Nanobody Recognition of a Burkholderiaceae Phage Tail Assembly Protein

The target was a phage tail assembly protein from Burkholderiaceae, possibly a single domain of it. Its binding site was mostly helical, with a few loop residues, and the binder was a 117-residue nanobody. All structures and binding effects described here were computed, and none was tested by experiment.

Target sequence: MKNKFVTYGDGYADVTLSRPLDVNGAKLSTIRLREPTVRDQLAASKVSSDDAEQEIALAANLSDIAPDDIKGLTSRDYTRVRQALLGFLD

Starting nanobody: DVQLVESGGGVVQPGGSLRLSCVASGYDLILYALGWYRQAPGKEREKVAHIRLFFLPKYADSAKGRFTISRDESKNTVYLQMNSLRPEDTAAYYCRAHDVLTGEDYWGQGTLVTVSS

Predicted complex (target, then binder):
């Protein structure tokens, strides 16, 4: 599946945002997600009983961006993040 | 359109086992929370179990240790293996596909499970 907003490297994906994300005053036009490990998945599953918070925690851990800042993504850009995660699976 | 079709329900004696299947058609649901809910006569529908890609399965307390949810992405199918069935497990069992962030929600028509001697 081609995704023009996601570029893969060795063990990571770069996601191009449609709207820059503000992280402590810096404007990010790209988010880098490292490939998730089983440890990452387990850690995110333990953060909360709420499914949405678990998704946010996984994205936050993989990008080194705080969960509250991840919540600042538009729905359009979060969809791009989800697509990037799918691309790590065969 | 998304269609969810359950199968595998039936009548079993206490202590028996059943395996429910839910086949999704017309849509790729790989990112959705896929799960099973049940509703006994006169009761509210309750969650039994659900599974999401990248995350551990979740079970209601009544299902833990007896039921196992699993999925087959190649067949777009989710399963519920039910062991050690009890009369209180008697209910209509419904497959659900739910996007936890957008709120999109799809339900099957249900399959009946009856546990009685």
């Amino acid at each position: 599946m081609k995704n023009k907003f996601v570029t893969y490297g060795d063990g990571y994906a770069d996601v191009t945002l449609s709207r820059p994300l503000d992280v402590n005053g810096a404007k990010l036009s790209t988010i880098r997600l490292r490939e998730p490990t089983v440890r990452d998945q387990l850690a995110a599953s333990k953060v909360s009983s709420d499914d949405a918070e678990q998704e946010i925690a996984l994205a936050a851990n993989l990008s080194d961006i705080a969960p509250d800042d991840i919540k600042g993504l538009t729905s359009r850009d979060y969809t791009r993040v989800r697509q990037a995660l799918l691309g790590f699976l065969d | 359109d998304v269609q969810l079709v359950e199968s595998g329900g039936g009548v079993v004696q206490p202590g028996g086992s059943l395996r429910l299947s839910c086949v999704a058609s017309g849509y790729d649901l790989i990112l959705y929370a896929l799960g099973w809910y049940r509703q006994a006569p006169g009761k509210e529908r309750e969650k039994v179990a659900h599974i999401r890609l990248f995350f551990l399965p979740k079970y209601a307390d009544s299902a833990k240790g007896r039921f196992t949810i699993s999925r087959d992405e190649s067949k777009n199918t989710v399963y519920l293996q039910m062991n050690s069935l009890r009369p209180e497990d008697t209910a209509a069992y419904y497959c659900r596909a739910h996007d936890v962030l957008t709120g999109e929600d799809y339900w099957g028509q249900g399959t009946l499970v009856t546990v009685s001697s």

Residues were numbered sequentially along each chain, not by an antibody scheme. Each mutant was made from the best design so far, the incumbent, and compared with it. All changes were in the binder's complementarity-determining regions (CDRs).

1. In silico, p.Phe55Tyr lowered affinity for the target. In CDR2, Phe55 had rested against target Ala44, Gln54, Glu55 and Leu58, and tyrosine kept all but Ala44. The added hydroxyl gained no hydrogen bond and may have fitted poorly in a snug space.

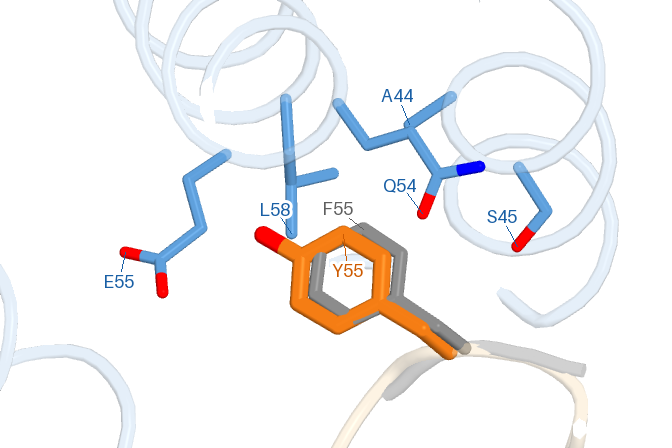
The p.Phe55Tyr change near target Ala44, Gln54, Glu55 and Leu58, with the old side chain gray, the new one orange and target residues blue. Here and below, any dashes link polar atoms that lie close in one sampled model; the discussion ignores those that don't recur across predictions.

2. With p.Leu53Tyr, the binder was predicted to grip the target less well. Both side chains at this CDR2 position touched target Leu89, which binder Ile30 now reached too. These contacts did not explain the decline.

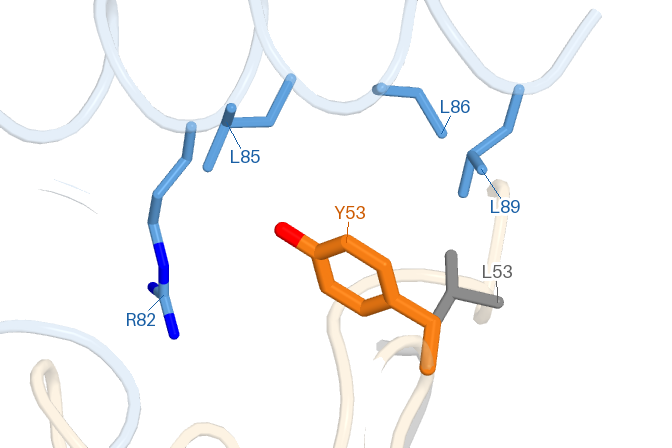
The p.Leu53Tyr change beside target Leu85, Leu86 and Leu89.

3. The model suggested that p.Phe54Ser + p.Phe55Ser severely hindered recognition. Phe54, also in CDR2, had lain against target Pro36, Gln41, Leu58, Leu85 and Leu89. With both rings gone, the binder could not be placed reliably. Small polar serines probably buried too little surface, though neither change was tested alone.

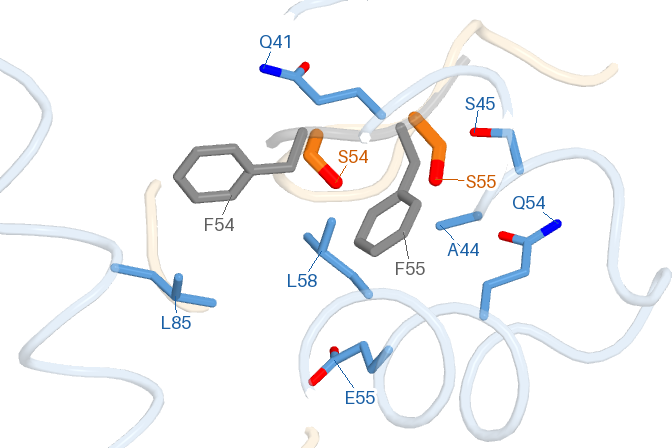
The p.Phe54Ser + p.Phe55Ser mutant laid onto the incumbent's pose, near target Gln41, Ala44, Leu58 and Leu85.

4. The p.Ile30Arg mutant bound better in the model and became the incumbent. In CDR1, arginine preserved isoleucine's contact with target Leu86 and added a salt bridge to target Asp90. The likely advantage was a long side chain able to lie along a nonpolar residue and deliver a charge beyond it.

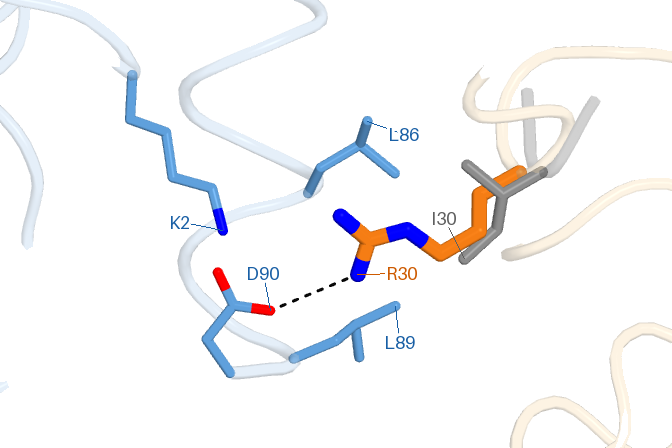
The p.Ile30Arg change with target Leu86, Leu89 and Asp90.

5. The change p.Leu31Glu yielded a binder expected to grip about as firmly as the incumbent, which was retained. This CDR1 leucine had packed against target Arg82 and Leu86, with a backbone hydrogen bond to Arg82. Glutamate instead hydrogen-bonded to target Gln83. Binder Phe54 also gained target Leu86, while binder Phe55 lost target Ala44. The exchanges seemingly balanced.

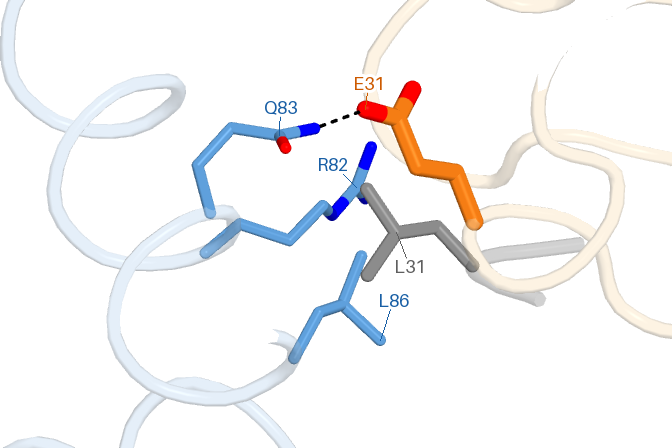
The p.Leu31Glu change with target Arg82, Gln83 and Leu86.

6. Computed affinity fell with p.Asp99Gln + p.Val100Asn, both in CDR3. Neutral glutamine gave up aspartate's salt bridge to target Arg82 and found no lasting partner. Asparagine traded valine's packing against target Asp51 for a hydrogen bond to target Glu55. Binder Leu31 and Leu101 also left target Arg82, and binder Phe55 left target Ala44, so the new bond probably failed to repay a wider loosening.

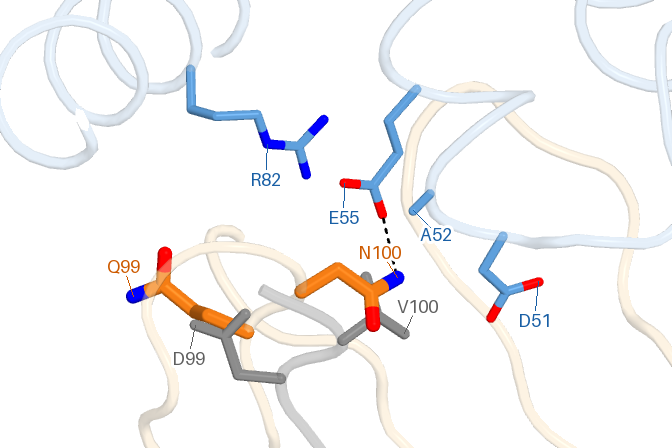
The p.Asp99Gln + p.Val100Asn changes with target Asp51, Ala52, Glu55 and Arg82.

7. With p.Leu53Val + p.Leu101Met, the modelled grip improved, and this mutant became the incumbent. Valine, like leucine, only grazed target Leu86 and Leu89. In CDR3, methionine kept leucine's contacts with target Tyr78 and Arg82 and added Ala52. Binder Val100 also reached target Ala52, and binder Phe54 reached target Leu86. Flexible methionine may have fitted the surface more closely, but the credit could not be divided between the changes.

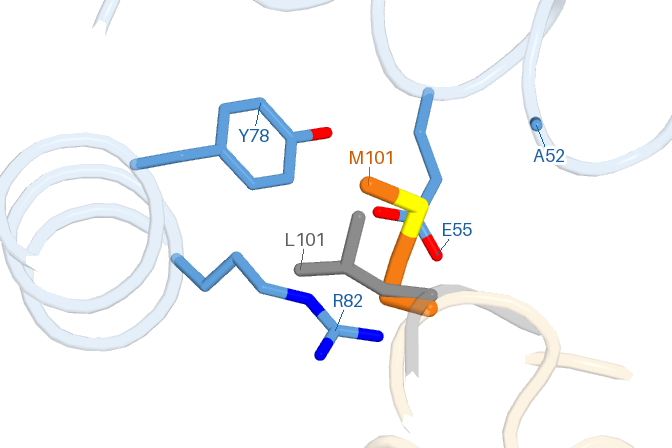
The p.Leu101Met change with target Ala52, Glu55, Tyr78 and Arg82.

8. The model indicated that p.Arg52Tyr + p.Leu56Pro, both in CDR2, hindered recognition. Arg52 had formed salt bridges with target Asp51 and Glu55 and hydrogen bonds with Gln54 and the Asp51 backbone. Tyrosine hydrogen-bonded to target Glu55 and Arg82 but supplied no charge. Leu56 had packed against target Leu42 and Ser45, bonding to Ser45 through its backbone. Proline, which lacks an amide hydrogen, lost that bond and scarcely met either residue. Either loss could have outweighed the contacts gained nearby.

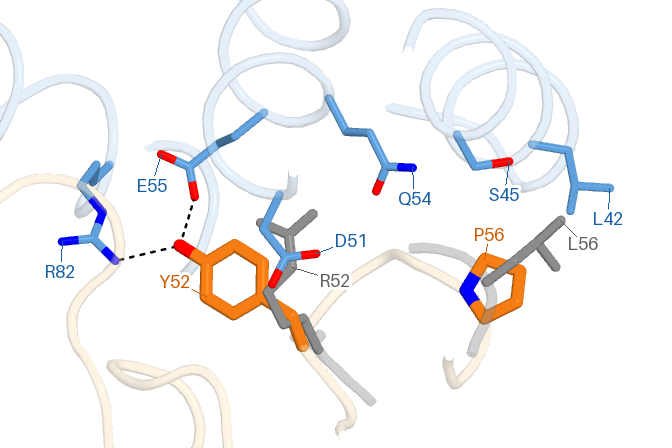
The p.Arg52Tyr + p.Leu56Pro changes with target Leu42, Ser45, Asp51, Glu55 and Arg82.

9. For p.Phe54Gln, predicted binding was about the same, and the incumbent stayed. Glutamine kept contact with target Gln41 and Leu89, lost Leu58 and Leu86, and replaced packing against Leu85 with a hydrogen bond to its backbone. Binder Val53 settled against target Leu89. The polar bond apparently helped offset the missing ring.

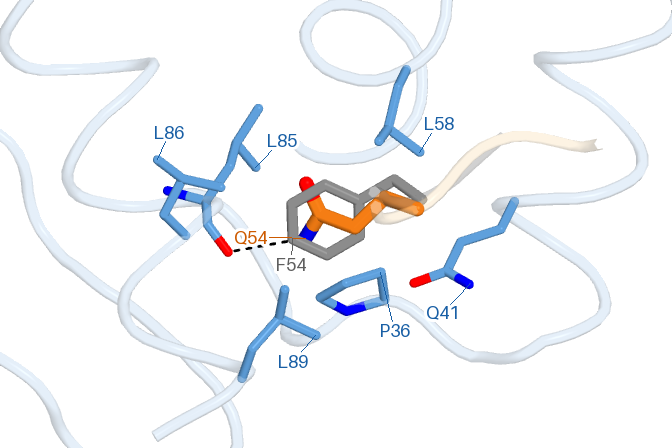
The p.Phe54Gln change with target Gln41, Leu58, Leu85, Leu86 and Leu89.

10. The change p.Phe55His produced a binder expected to hold less firmly than the incumbent. Histidine touched target Gln54 and Leu58 but lost Ala44 and Glu55, and binder Arg52 lost its hydrogen bond to target Gln54. The smaller, more polar ring probably filled the space less well.

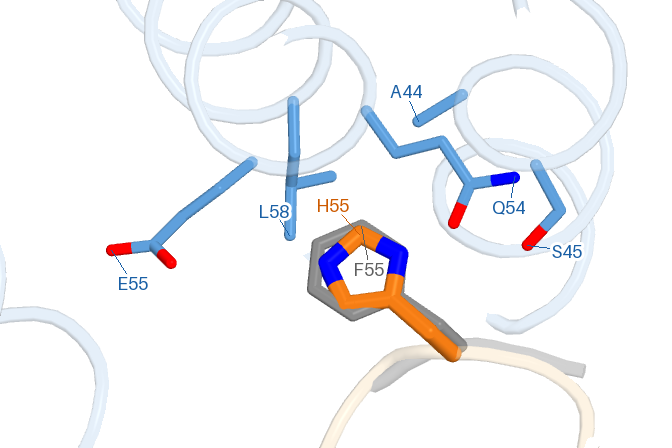
The p.Phe55His change with target Ala44, Gln54, Glu55 and Leu58.

11. In silico, p.Phe55Glu + p.Leu56Tyr sharply lowered affinity. No dependable binding geometry emerged to replace the packing of the original phenylalanine and leucine. An acid beside target Glu55 plausibly brought repulsion and a cost for shedding water, although the tyrosine may have contributed.

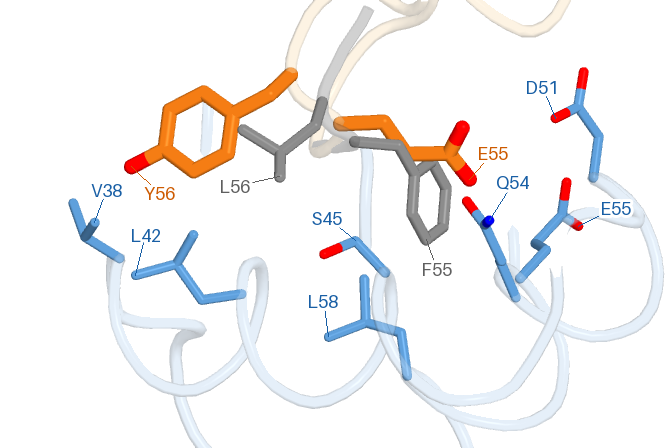
The p.Phe55Glu + p.Leu56Tyr changes near target Leu42, Ser45, Glu55 and Leu58.

12. With p.Arg52Lys + p.Phe54Ile, the predicted grip was far weaker. Lysine kept the salt bridge to target Glu55, lost Asp51 and Gln54, and placed its positive charge near target Arg82. Isoleucine retained target Gln41, Leu85 and Leu89 but lost Leu58 and Leu86. Lysine's single amino group seemed unable to reproduce arginine's network, though the branched isoleucine could have shared responsibility.

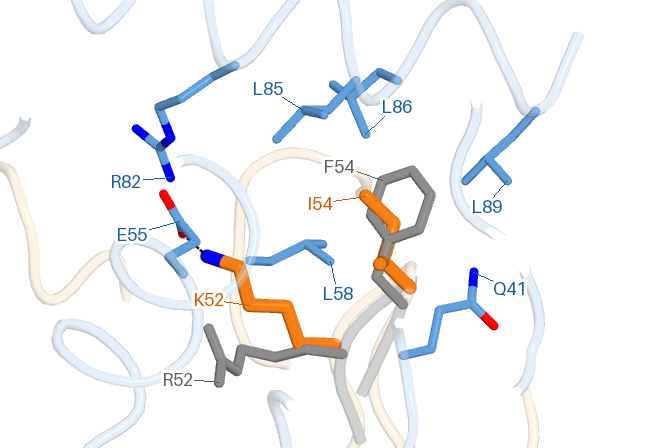
The p.Arg52Lys + p.Phe54Ile changes with target Gln41, Glu55, Arg82, Leu85 and Leu89.

13. The model suggested that p.Phe54Leu had little effect on recognition, and the incumbent was kept. Leucine retained target Gln41, Leu58, Leu85 and Leu89 while losing Leu86, and binder Met101 gained target Glu55. As with glutamine, an aromatic ring appeared unnecessary here.

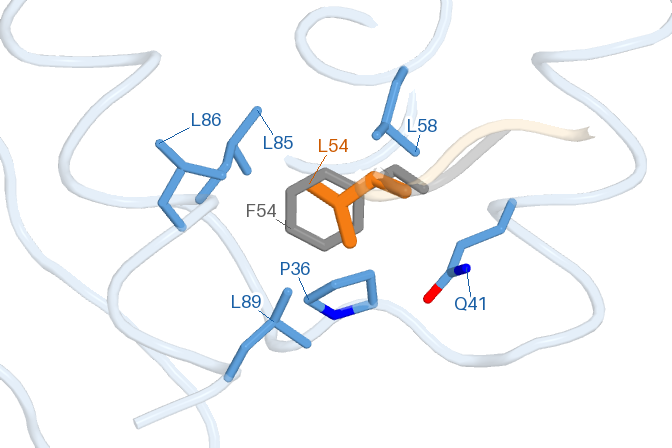
The p.Phe54Leu change with target Gln41, Leu58, Leu85 and Leu89.

14. The p.Phe55Trp mutant bound far worse in the model. Tryptophan touched the same target residues as phenylalanine, and binder Phe54 gained a backbone hydrogen bond to target Gln41. However, binder Leu56 lost target Leu42, and binder Met101 lost target Arg82. The bulkier ring may have disturbed the surrounding fit, though the contacts hardly accounted for so large a drop.

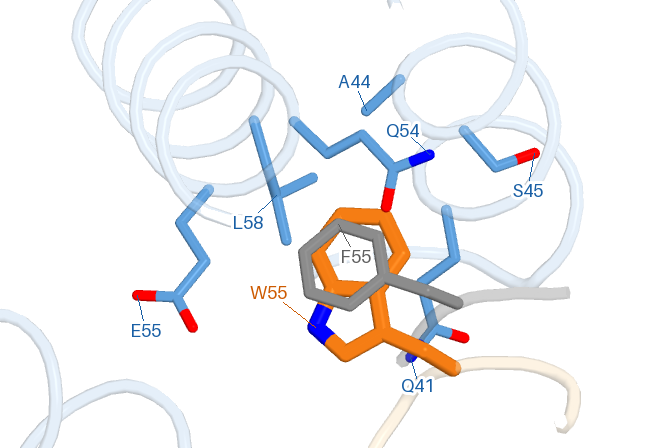
The p.Phe55Trp change with target Ala44, Gln54, Glu55 and Leu58.

15. The pair p.Leu56Tyr + p.Lys58Asp gave a weaker predicted grip than the incumbent's. Tyrosine preserved leucine's packing against target Leu42 and Ser45 and the backbone bond. In CDR2, Lys58 had made a salt bridge to target Asp51 and a hydrogen bond to the backbone of target Ser49, whereas aspartate held no stable contact. A negative charge facing this acidic stretch was the likelier, though unproven, cause.

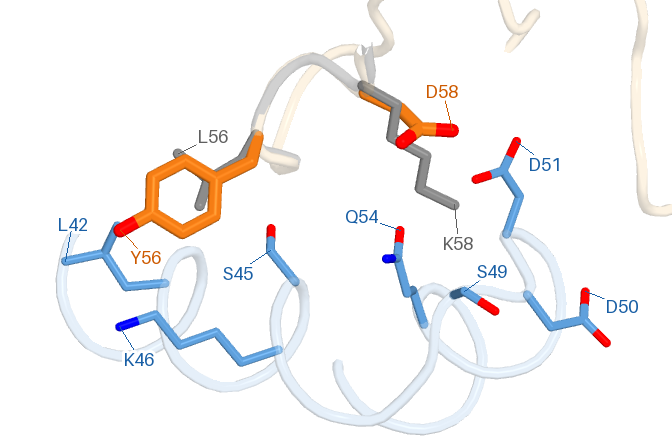
The p.Leu56Tyr + p.Lys58Asp changes with target Leu42, Ser45, Ser49, Asp50 and Asp51.

16. In silico, p.Val53Thr + p.Lys58Arg left affinity roughly unaltered, so the incumbent remained. Threonine, like valine, only brushed target Leu86 and Leu89. Arginine rested against target Ser49 without lysine's hydrogen bond or salt bridge. Positive charge here may have mattered more than those particular bonds.

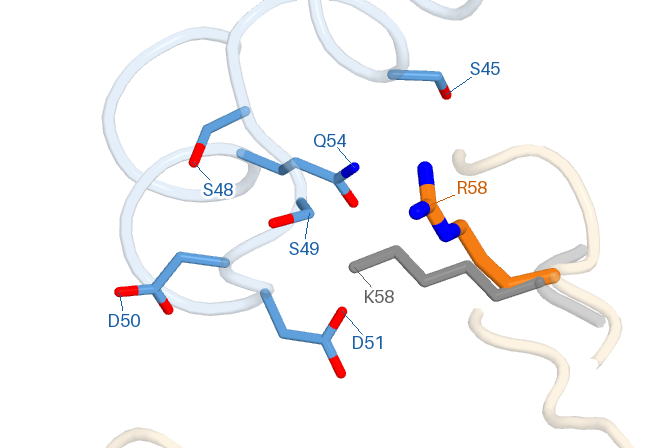
The p.Lys58Arg change with target Ser49, Asp50 and Asp51.

17. With p.Leu31Arg + p.Asp99Glu, the binder was predicted to grip better and became the incumbent. Arginine kept leucine's contacts with target Arg82 and Leu86 and extended to Thr79. Glutamate lost aspartate's salt bridge, merely skimming target Tyr78 and Arg82. New hydrogen bonds joined binder Asp28 to target Gln83, the binder Val53 backbone to target Arg82, and the binder Met101 backbone to target Ser75, although Met101 no longer packed against Arg82. The gain probably reflected this broader resettling and could not be assigned to either change.

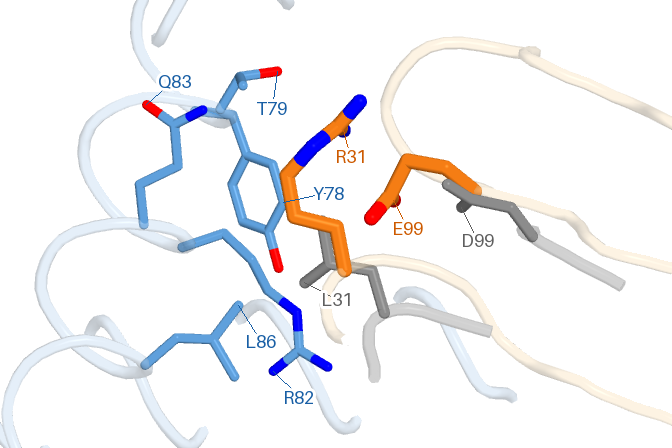
The p.Leu31Arg + p.Asp99Glu changes with target Tyr78, Thr79, Arg82 and Leu86.

18. The model suggested that p.Arg52Val greatly hindered recognition. Short, uncharged valine hardly reached target Asp51 and lost all of arginine's bonds to target Asp51, Gln54 and Glu55. Binder Arg31 and Val53 also lost their hold on target Arg82, and small gains along CDR2 did not compensate. Made alone, this change pointed to Arg52 as an anchor.

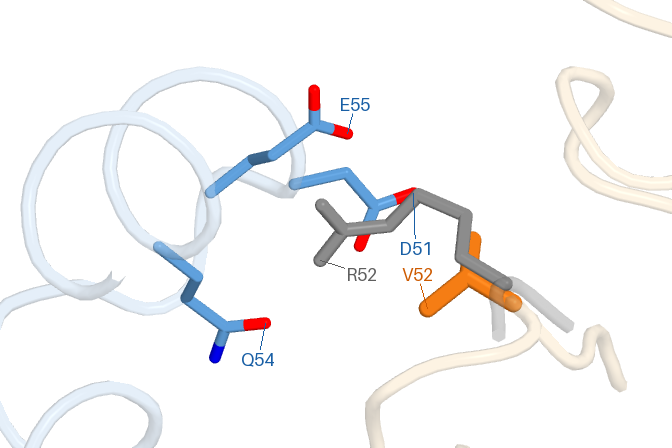
The p.Arg52Val change with target Asp51, Gln54 and Glu55.

The best design was mutant 17, carrying p.Ile30Arg + p.Leu31Arg + p.Leu53Val + p.Asp99Glu + p.Leu101Met. Its interface was modelled with confidence, and it was predicted to bind far better than the starting nanobody.

Final nanobody: DVQLVESGGGVVQPGGSLRLSCVASGYDLRRYALGWYRQAPGKEREKVAHIRVFFLPKYADSAKGRFTISRDESKNTVYLQMNSLRPEDTAAYYCRAHEVMTGEDYWGQGTLVTVSS

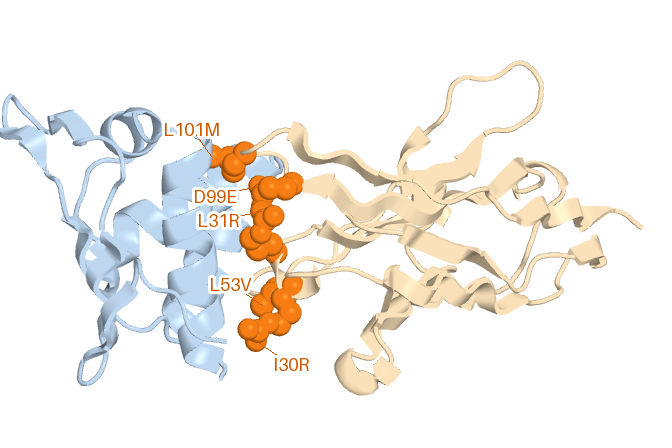
The whole final complex, with the target pale blue, the binder pale orange and side chains differing from the start shown as orange spheres.

For this target, the predictions favored an interface built on CDR2: arginine at binder position 52 to engage target Asp51, Gln54 and Glu55, and phenylalanine at 55 against target Ala44 and Leu58. Binder position 54 accepted phenylalanine, leucine or glutamine. Leucine at 56 preserved packing and a backbone bond, while 58 appeared to suit a positive side chain. Around this core, the models favored binder Arg30 reaching target Asp90 and, as pairs, binder Val53 with Met101 and Arg31 with Glu99. They argued against replacing Arg52, putting a larger or more polar residue at 55, or placing tyrosine at 53. On the less certain evidence of paired changes, they also disfavored proline at 56, an acid at 58, and glutamine at 99 together with asparagine at 100.